Design review of a minibinder against a bacterial CBS domain-containing protein

The target was a bacterial CBS domain-containing protein, or possibly one domain of it: MNSDNTLVYNYMRLSPVFIYEDDTLFNAVKAMEKFSIDSISIIKKDFSIIGNIDQTRINKILKTKFQDNIDLVKDAKIKDTITKSNFPVVLYPKMKISSAYSAMKCLKIKCLPVVSAPWEKKIVGFLWLDDISPIVEKRYLKIPV

The starting binder had 64 residues in three helices: MEEEIEKLSKEGKFDEALQVLLKEIKKLQKEIKNGSGEYSPEEARKLIRALKARSLNIYEYKNQ

Co-folded model of the target and the binder:
Amino acid sequence: MNSDNTLVYNYMRLSPVFIYEDDTLFNAVKAMEKFSIDSISIIKKDFSIIGNIDQTRINKILKTKFQDNIDLVKDAKIKDTITKSNFPVVLYPKMKISSAYSAMKCLKIKCLPVVSAPWEKKIVGFLWLDDISPIVEKRYLKIPV
Amino acid sequence: MEEEIEKLSKEGKFDEALQVLLKEIKKLQKEIKNGSGEYSPEEARKLIRALKARSLNIYEYKNQ
């Protein structure tokens, strides 16, 4: 096929990268260490994407609450840290990788969930920034030194 | 506001969904400038980035 492979579908992975909202902040840190990421997708039990949580936010919570009560930090649920400003960010398979790259760089997120269309919440895959960066930067952007 | 954007998108009303997103982005930008609103400036800027990402998704989906 004479295509330029510019779509999210061509680079997305099936291997799951998420954490459930009723899991703990402690387990979110463990998951981020496991995947070598500083932001991870939060989902509901029905696999609906809620948003993401990042290491910076968790570190602030742990630092402020850890000094007062370590047991509360270990029991702190991810869902209880979600604010009204939370708005889920998703990709979809026919999205151009240049657009996905721009969104991921703007949000400073290394891995985003892929859903079948912008209004869908059920995850069909995951896109890693590292899988598209060499292609987008070579093809569409000047590469900084 | 997320439910409204989702409903409009499901109904294929992508221009209306984009208008809702733009209106909210403009509102948040004004609130940051005026030092007002329910969010800290940091929270508002993060939300603006997420709304812009959704706008890009819908715009490209509409035009595919």

The site consisted largely of target loops. The binder's third helix lay along the target stretch from Ser85 to Met95 and reached the helix carrying Ser99 and Cys106, while its first helix met target Phe87 and Trp119. All structures and binding changes here were computed predictions, not measurements. Each variant was made from, and compared with, the best design up to that point, called the parent sequence, and all mutations were in the binder.

The first variant carried I5L, in the first helix, where Ile5 rested against target Phe87. The prediction was that I5L made the binder bind far worse. No reliable bound arrangement emerged. Leucine branches farther from the backbone than isoleucine and may have fitted poorly, but there were no contacts to confirm this. Ile5 was kept.

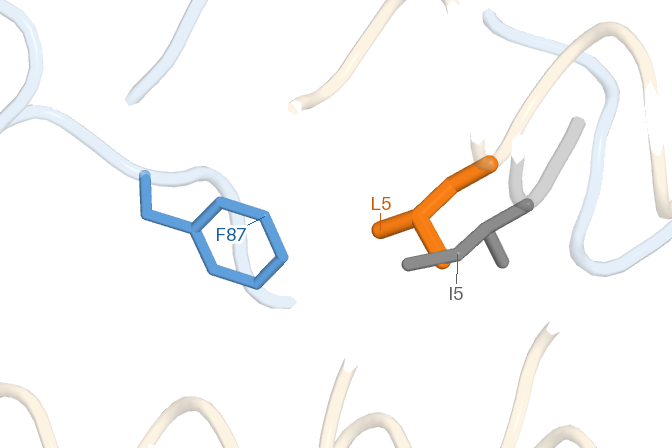
Close-up of I5L with target Phe87, showing the old side chain in gray, the new one in orange and the target in blue. Here and below, any dashes link polar atoms that lie close in one sampled model; the text goes by what most predictions agree on, which may be fewer bonds.

E60M replaced a third-helix glutamate that hydrogen bonded to target Ser99. It was expected to leave binding about as it was. Met60 lay against target Met95, and the binder shifted, gaining contacts along its third helix while its first two residues left target Phe87. These changes may have offset each other, and the parent sequence stood.

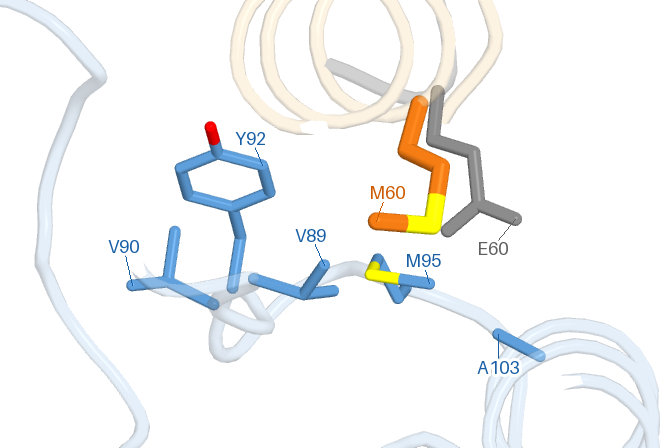
E60M with target Val89, Tyr92, Met95 and Ala103, the old binder laid onto the new pose.

A50K lengthened a third-helix residue that touched target Phe87. Its predicted consequence was stronger binding. Lys50 hydrogen bonded to target Asn52 and the backbone of Ser85, and lay against Phe87 and Val89. Lysine probably suited the spot because its carbon chain could cover nonpolar surface while its amine reached polar partners. This variant became the parent sequence.

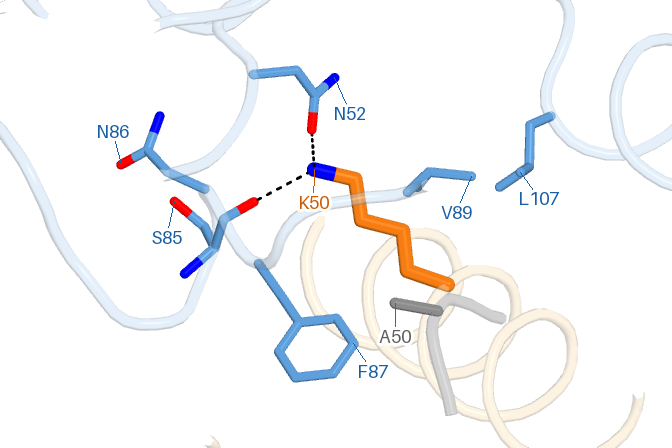
A50K among target Asn52, Ser85, Phe87 and Val89.

E42D shortened a third-helix glutamate with no lasting contact to the target. As modelled, the binder bound about as well as before. Asp42 also found no steady partner, so keeping the charge at an unengaged position presumably changed little. The mutation was not carried forward.

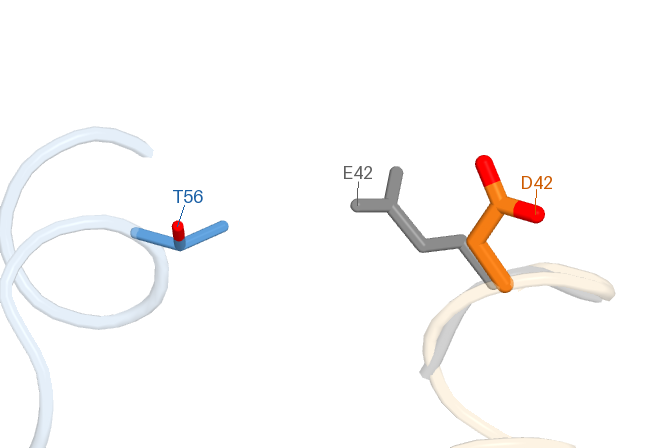
E42D shown with target Thr56.

N57D altered a third-helix asparagine that hydrogen bonded to the backbone of target Val90 and touched Tyr92 and Pro118. It was expected to weaken binding greatly, and the binder could not be placed with confidence. Aspartate has nearly the same shape but cannot donate a hydrogen bond, so a likely cause was a negative charge facing a backbone carbonyl. Asn57 stayed.

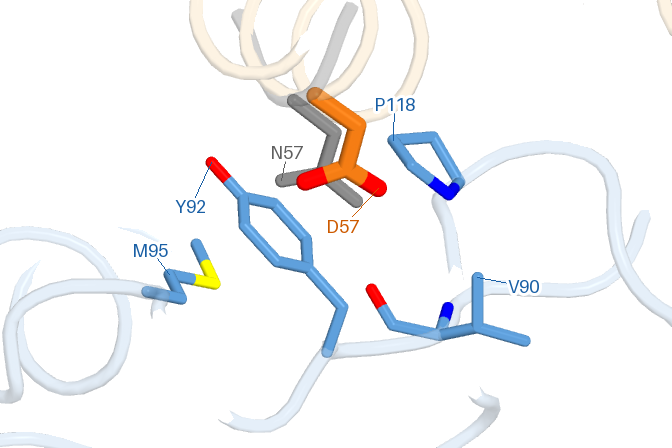
N57D with target Val90, Tyr92, Met95 and Pro118, the variant laid onto the earlier design's pose.

N57H put a ring in place of the same amide, beside target Val90. The computed consequence was weaker binding, though less so than with aspartate. His57 kept the backbone bond and touched target Met95, but lost Tyr92 and Pro118. The position seemed to need both a hydrogen bond donor and a compact shape, and asparagine was again retained.

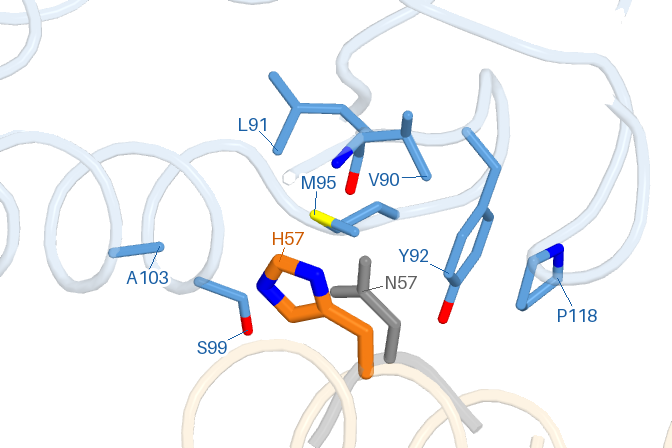
N57H among target Val90, Tyr92, Met95 and Pro118.

Y61L changed a tyrosine late in the third helix that nestled against target Tyr92, Ala117, Pro118 and Trp119, with a backbone hydrogen bond to Tyr92. The binder was predicted to bind far worse, and no dependable complex resulted. Leucine is hydrophobic but probably could not span the two target loops as the broad ring had. Tyr61 was kept.

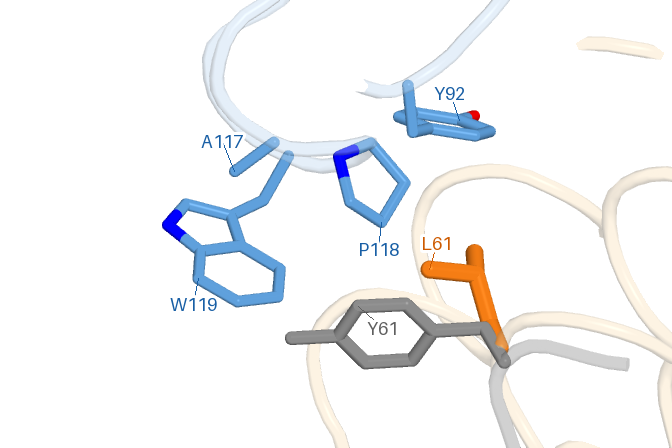
Y61L with target Tyr92, Ala117, Pro118 and Trp119.

Y39F and A53V came together. Tyr39, in a binder loop, lay against target Ser85, and Ala53, in the third helix, only grazed target Leu107. The pair was expected to improve binding. Phe39 touched target Lys84 as well as Ser85, and Val53 settled against target Ala103 and Leu107. Fuller nonpolar packing was a plausible reason, though neither mutation was tried alone to divide the credit. Both entered the parent sequence.

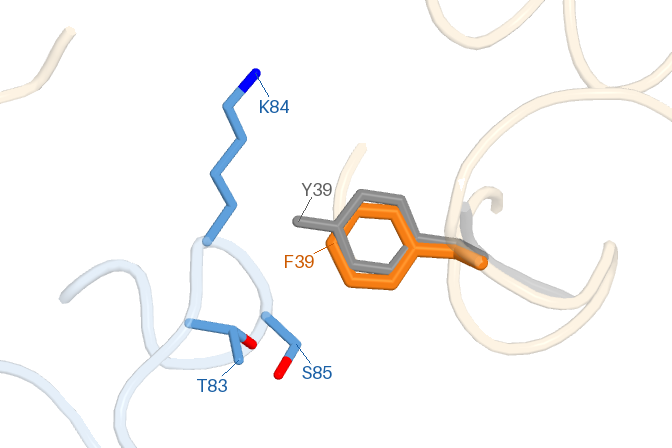
Y39F beside target Thr83, Lys84 and Ser85.

S9Q enlarged a first-helix serine that touched target Trp119. Weaker binding was the predicted result. Gln9 still met Trp119, but binder Phe14 lost that ring, and binder Arg54 and Asn57 lost contacts with target Pro88 and Tyr92, respectively. The longer polar side chain may have unsettled the surrounding fit by more than a new salt bridge, from binder Glu43 to target Arg57, could repay. Ser9 remained.

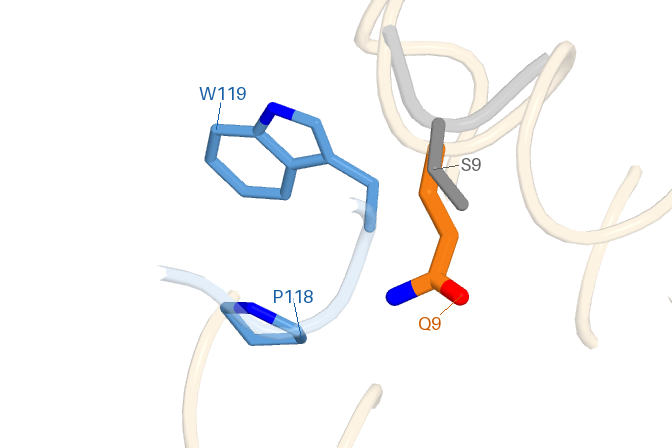
S9Q beside target Pro118 and Trp119.

I58Y placed an aromatic ring at a third-helix position that had just brushed target Pro118. In the prediction, it made the binder bind far worse. Tyr58 pressed against Pro118, but binder Met1 and Ile5 came off target Phe87, and binder Glu2 off target Pro88. The ring may have crowded the first helix, and the mutation was dropped.

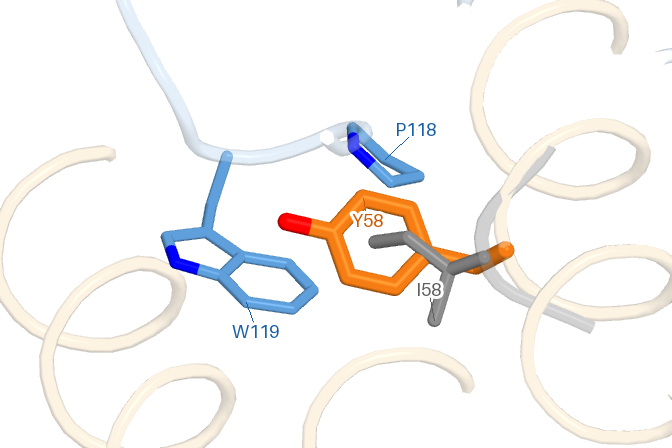
I58Y with target Pro118 and Trp119.

Another variant combined S9I with I58Y, replacing the serine next to target Trp119 and the isoleucine at the edge of target Pro118. It was expected to leave binding near that of the parent sequence, which stayed in place. Both new side chains touched Pro118, as did binder Phe14, and Ile9 also covered Trp119. The same contacts at the start of the binder were lost as with I58Y alone, so Ile9 apparently compensated by building a hydrophobic cluster around the target proline. Its effect without Tyr58 was not tested.

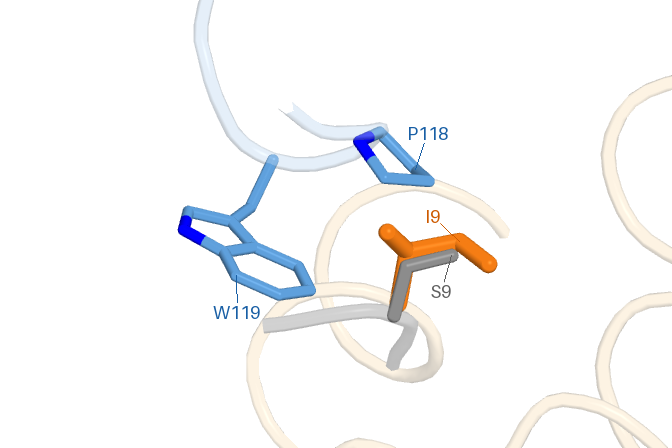
S9I with target Pro118 and Trp119.

Q64L changed the binder's last residue, which made only glancing contact with target Tyr92 and Lys94. The modelled consequence was roughly preserved binding. Leu64 leaned on Lys94, while binder Ile5 lost target Phe87. Packing at a probably mobile chain end seemed to be worth little, and Gln64 was kept.

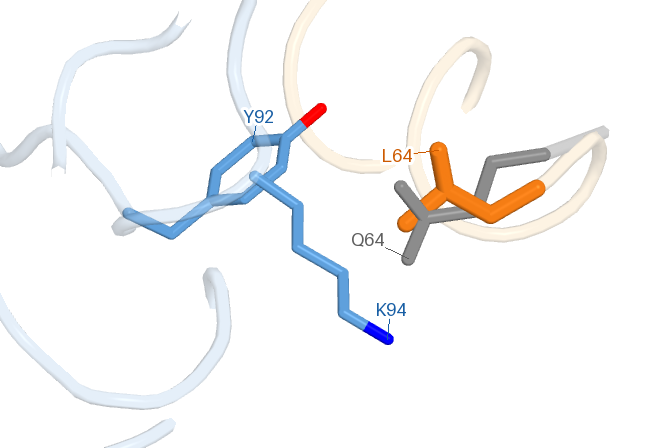
Q64L near target Tyr92 and Lys94.

R54E reversed a charge in the third helix. Arg54 had lain against target Phe87 and hydrogen bonded to the backbone of Pro88, close to the like charge of target Lys121. The binder was predicted to bind much as before. Glu54 kept Phe87 and hydrogen bonded to target Tyr92 and the backbone of Val90, while some other contacts lapsed, including that of binder Asn57 with Tyr92. The cost of partly burying a carboxylate may have cancelled the new bonds and the relief from repulsion. The parent sequence was unchanged.

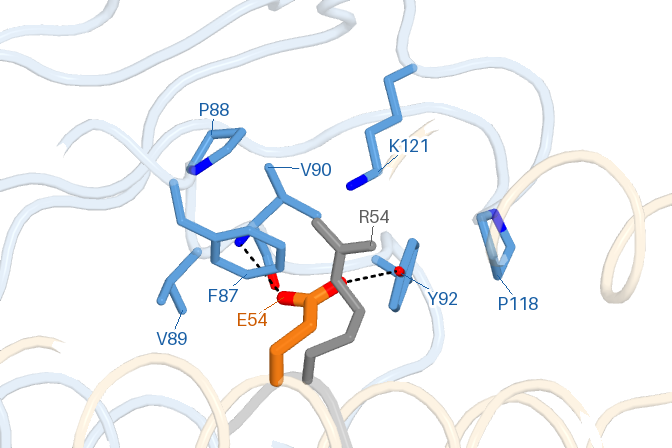
R54E among target Phe87, Pro88, Val90, Tyr92 and Lys121.

K50F replaced the lysine that bonded to target Asn52 and Ser85 and lay across Phe87 and Val89. It was expected to weaken binding severely, and the placement of the binder became uncertain. A rigid ring with no hydrogen bonding group probably suited neither the shape of this spot nor its polar rim. Lys50 stayed.

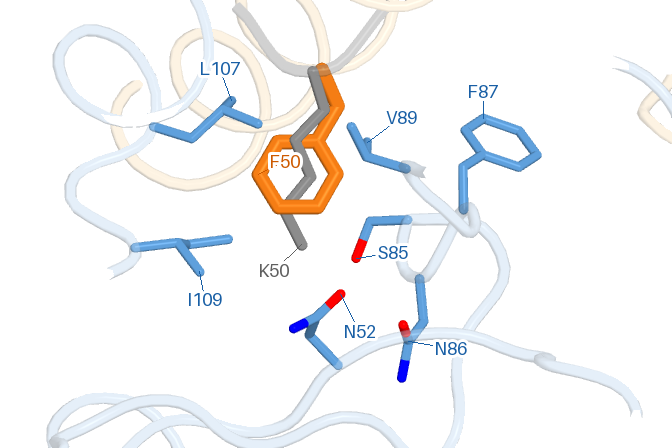
K50F among target Asn52, Ser85, Phe87 and Val89.

M1K changed the binder's first residue, which rested on target Phe87. The computed consequence was much weaker binding. Lys1 made no consistent contact, and binder Glu24 and Leu47 lost their salt bridge and packing, respectively, with target Lys84. Other variants had lost the Met1 contact without penalty, so that loss alone did not explain the result, and the added charge may have disturbed the wider fit. Met1 was retained.

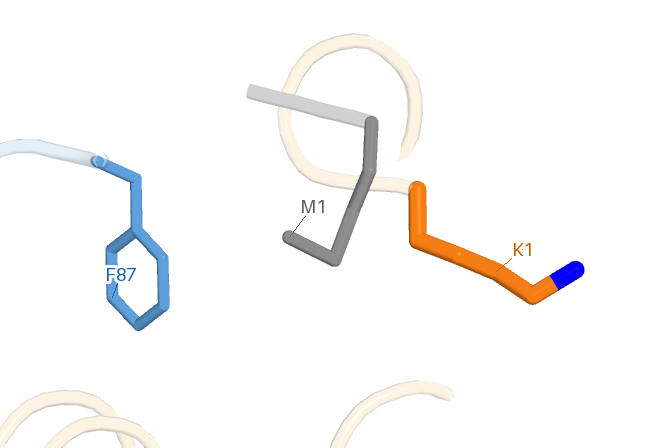
M1K shown with target Phe87.

R54Q put a neutral amide in place of the arginine that contacted target Phe87 and Pro88 near Lys121. As modelled, it made the binder bind better. Like glutamate, Gln54 kept Phe87 and hydrogen bonded to target Tyr92 and the backbone of Val90. Binder Ile58 also reached Tyr92 and binder Gln64 met target Lys94, although some first-helix contacts were lost. Since glutamate had found the same partners without a gain, the advantage probably lay in making those bonds without a charge. R54Q joined the parent sequence.

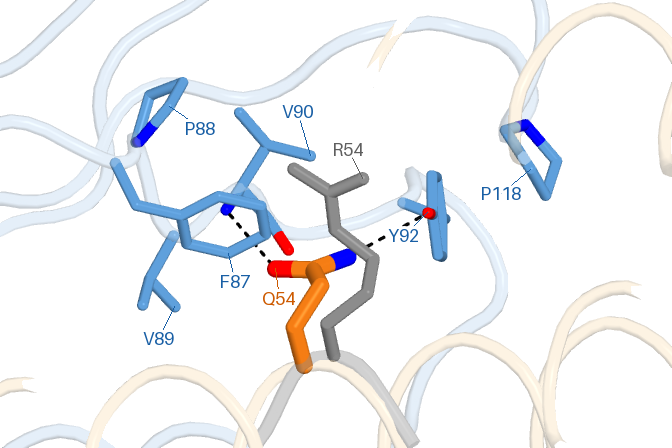
R54Q among target Phe87, Pro88, Val90 and Tyr92.

K50A restored the starting alanine where the lysine now bonded to the backbones of target Ser85 and Phe87 and touched Val89. It was expected to weaken binding. Ala50 scarcely reached target Phe87, Val89 and Leu107, and the salt bridge from binder Glu24 to target Lys84 disappeared. This suggested that the reach and amine of Lys50 still mattered alongside the later mutations, and it was kept.

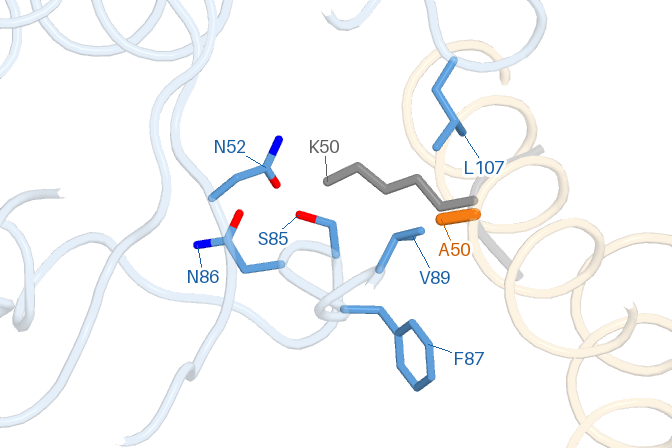
K50A with target Ser85, Phe87, Val89 and Leu107.

K10R exchanged one basic residue for another in the first helix, where Lys10 lay against target Trp119. The predicted consequence was essentially preserved binding. Arg10 kept that contact and added a hydrogen bond to the tryptophan's backbone. At the edge of the site, such a bond may merely have replaced one to water. The mutation was not adopted.

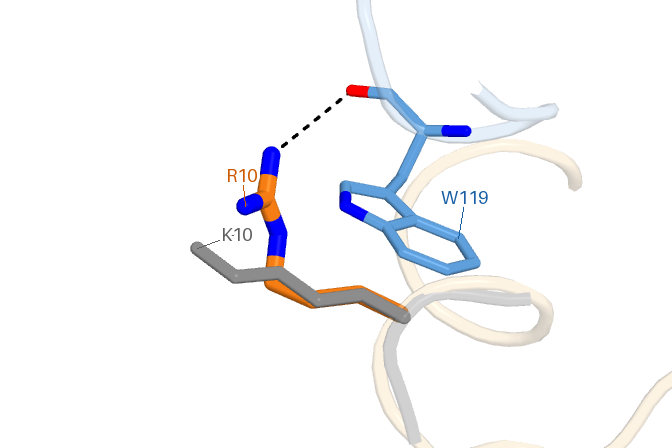
K10R beside target Trp119.

Y61K replaced the tyrosine lodged among target Tyr92, Ala117, Pro118 and Trp119. The binder was predicted to bind far worse, with no trustworthy bound structure. Since both lysine and leucine had fared badly here, this largely nonpolar patch appeared to need a broad aromatic side chain. Tyr61 remained.

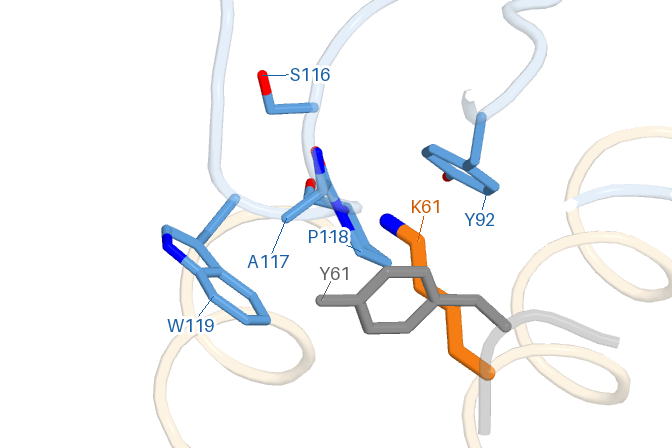
Y61K with target Tyr92, Ala117, Pro118 and Trp119, the variant laid onto the earlier design's pose.

The best design overall carried Y39F, A50K, A53V and R54Q. Its interface was modelled with confidence, and it was predicted to bind far better than the starting binder.

Its sequence was: MEEEIEKLSKEGKFDEALQVLLKEIKKLQKEIKNGSGEFSPEEARKLIRKLKVQSLNIYEYKNQ

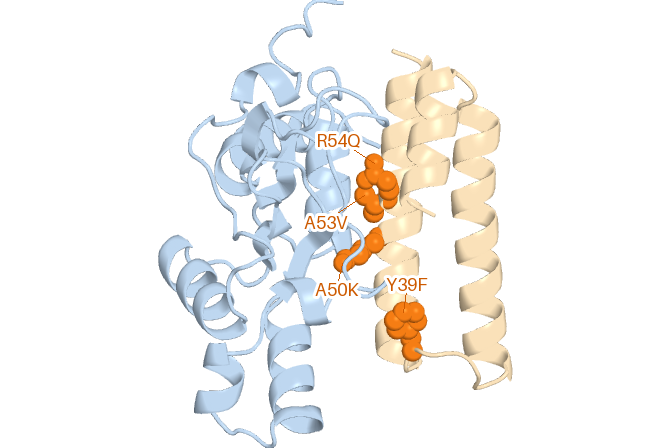
The whole final complex, with the target in pale blue, the binder in pale orange and the side chains that differ from the start as orange spheres.

The predictions favored an interface carried by the binder's third helix, with hydrogen bonds to the target's loop backbone from Ser85 to Val90. Binder position 50 did best with lysine, long and flexible with a donor at its tip. Positions 54 and 57 did best with neutral amides, glutamine and asparagine, both bonding to target Val90. Position 61 favored tyrosine, its ring spanning target Tyr92 and the loop from Ala117 to Trp119. Binder Val53, against target Ala103 and Leu107, and Phe39, against target Lys84 and Ser85, were favored as a pair. Met1 and Ile5 were also worth keeping in the binder, although their contacts did not fully explain why.

The predictions argued against alanine or phenylalanine at binder position 50, aspartate or histidine at 57, loss of the ring at 61, and glutamine at 9. Tyrosine at 58 was tolerated only alongside isoleucine at 9, and the mutations tried at 10, 42, 60 and 64 made little difference. An extra contact was often not enough: the favored side chains matched the target's backbone groups and nonpolar patches in both size and chemistry.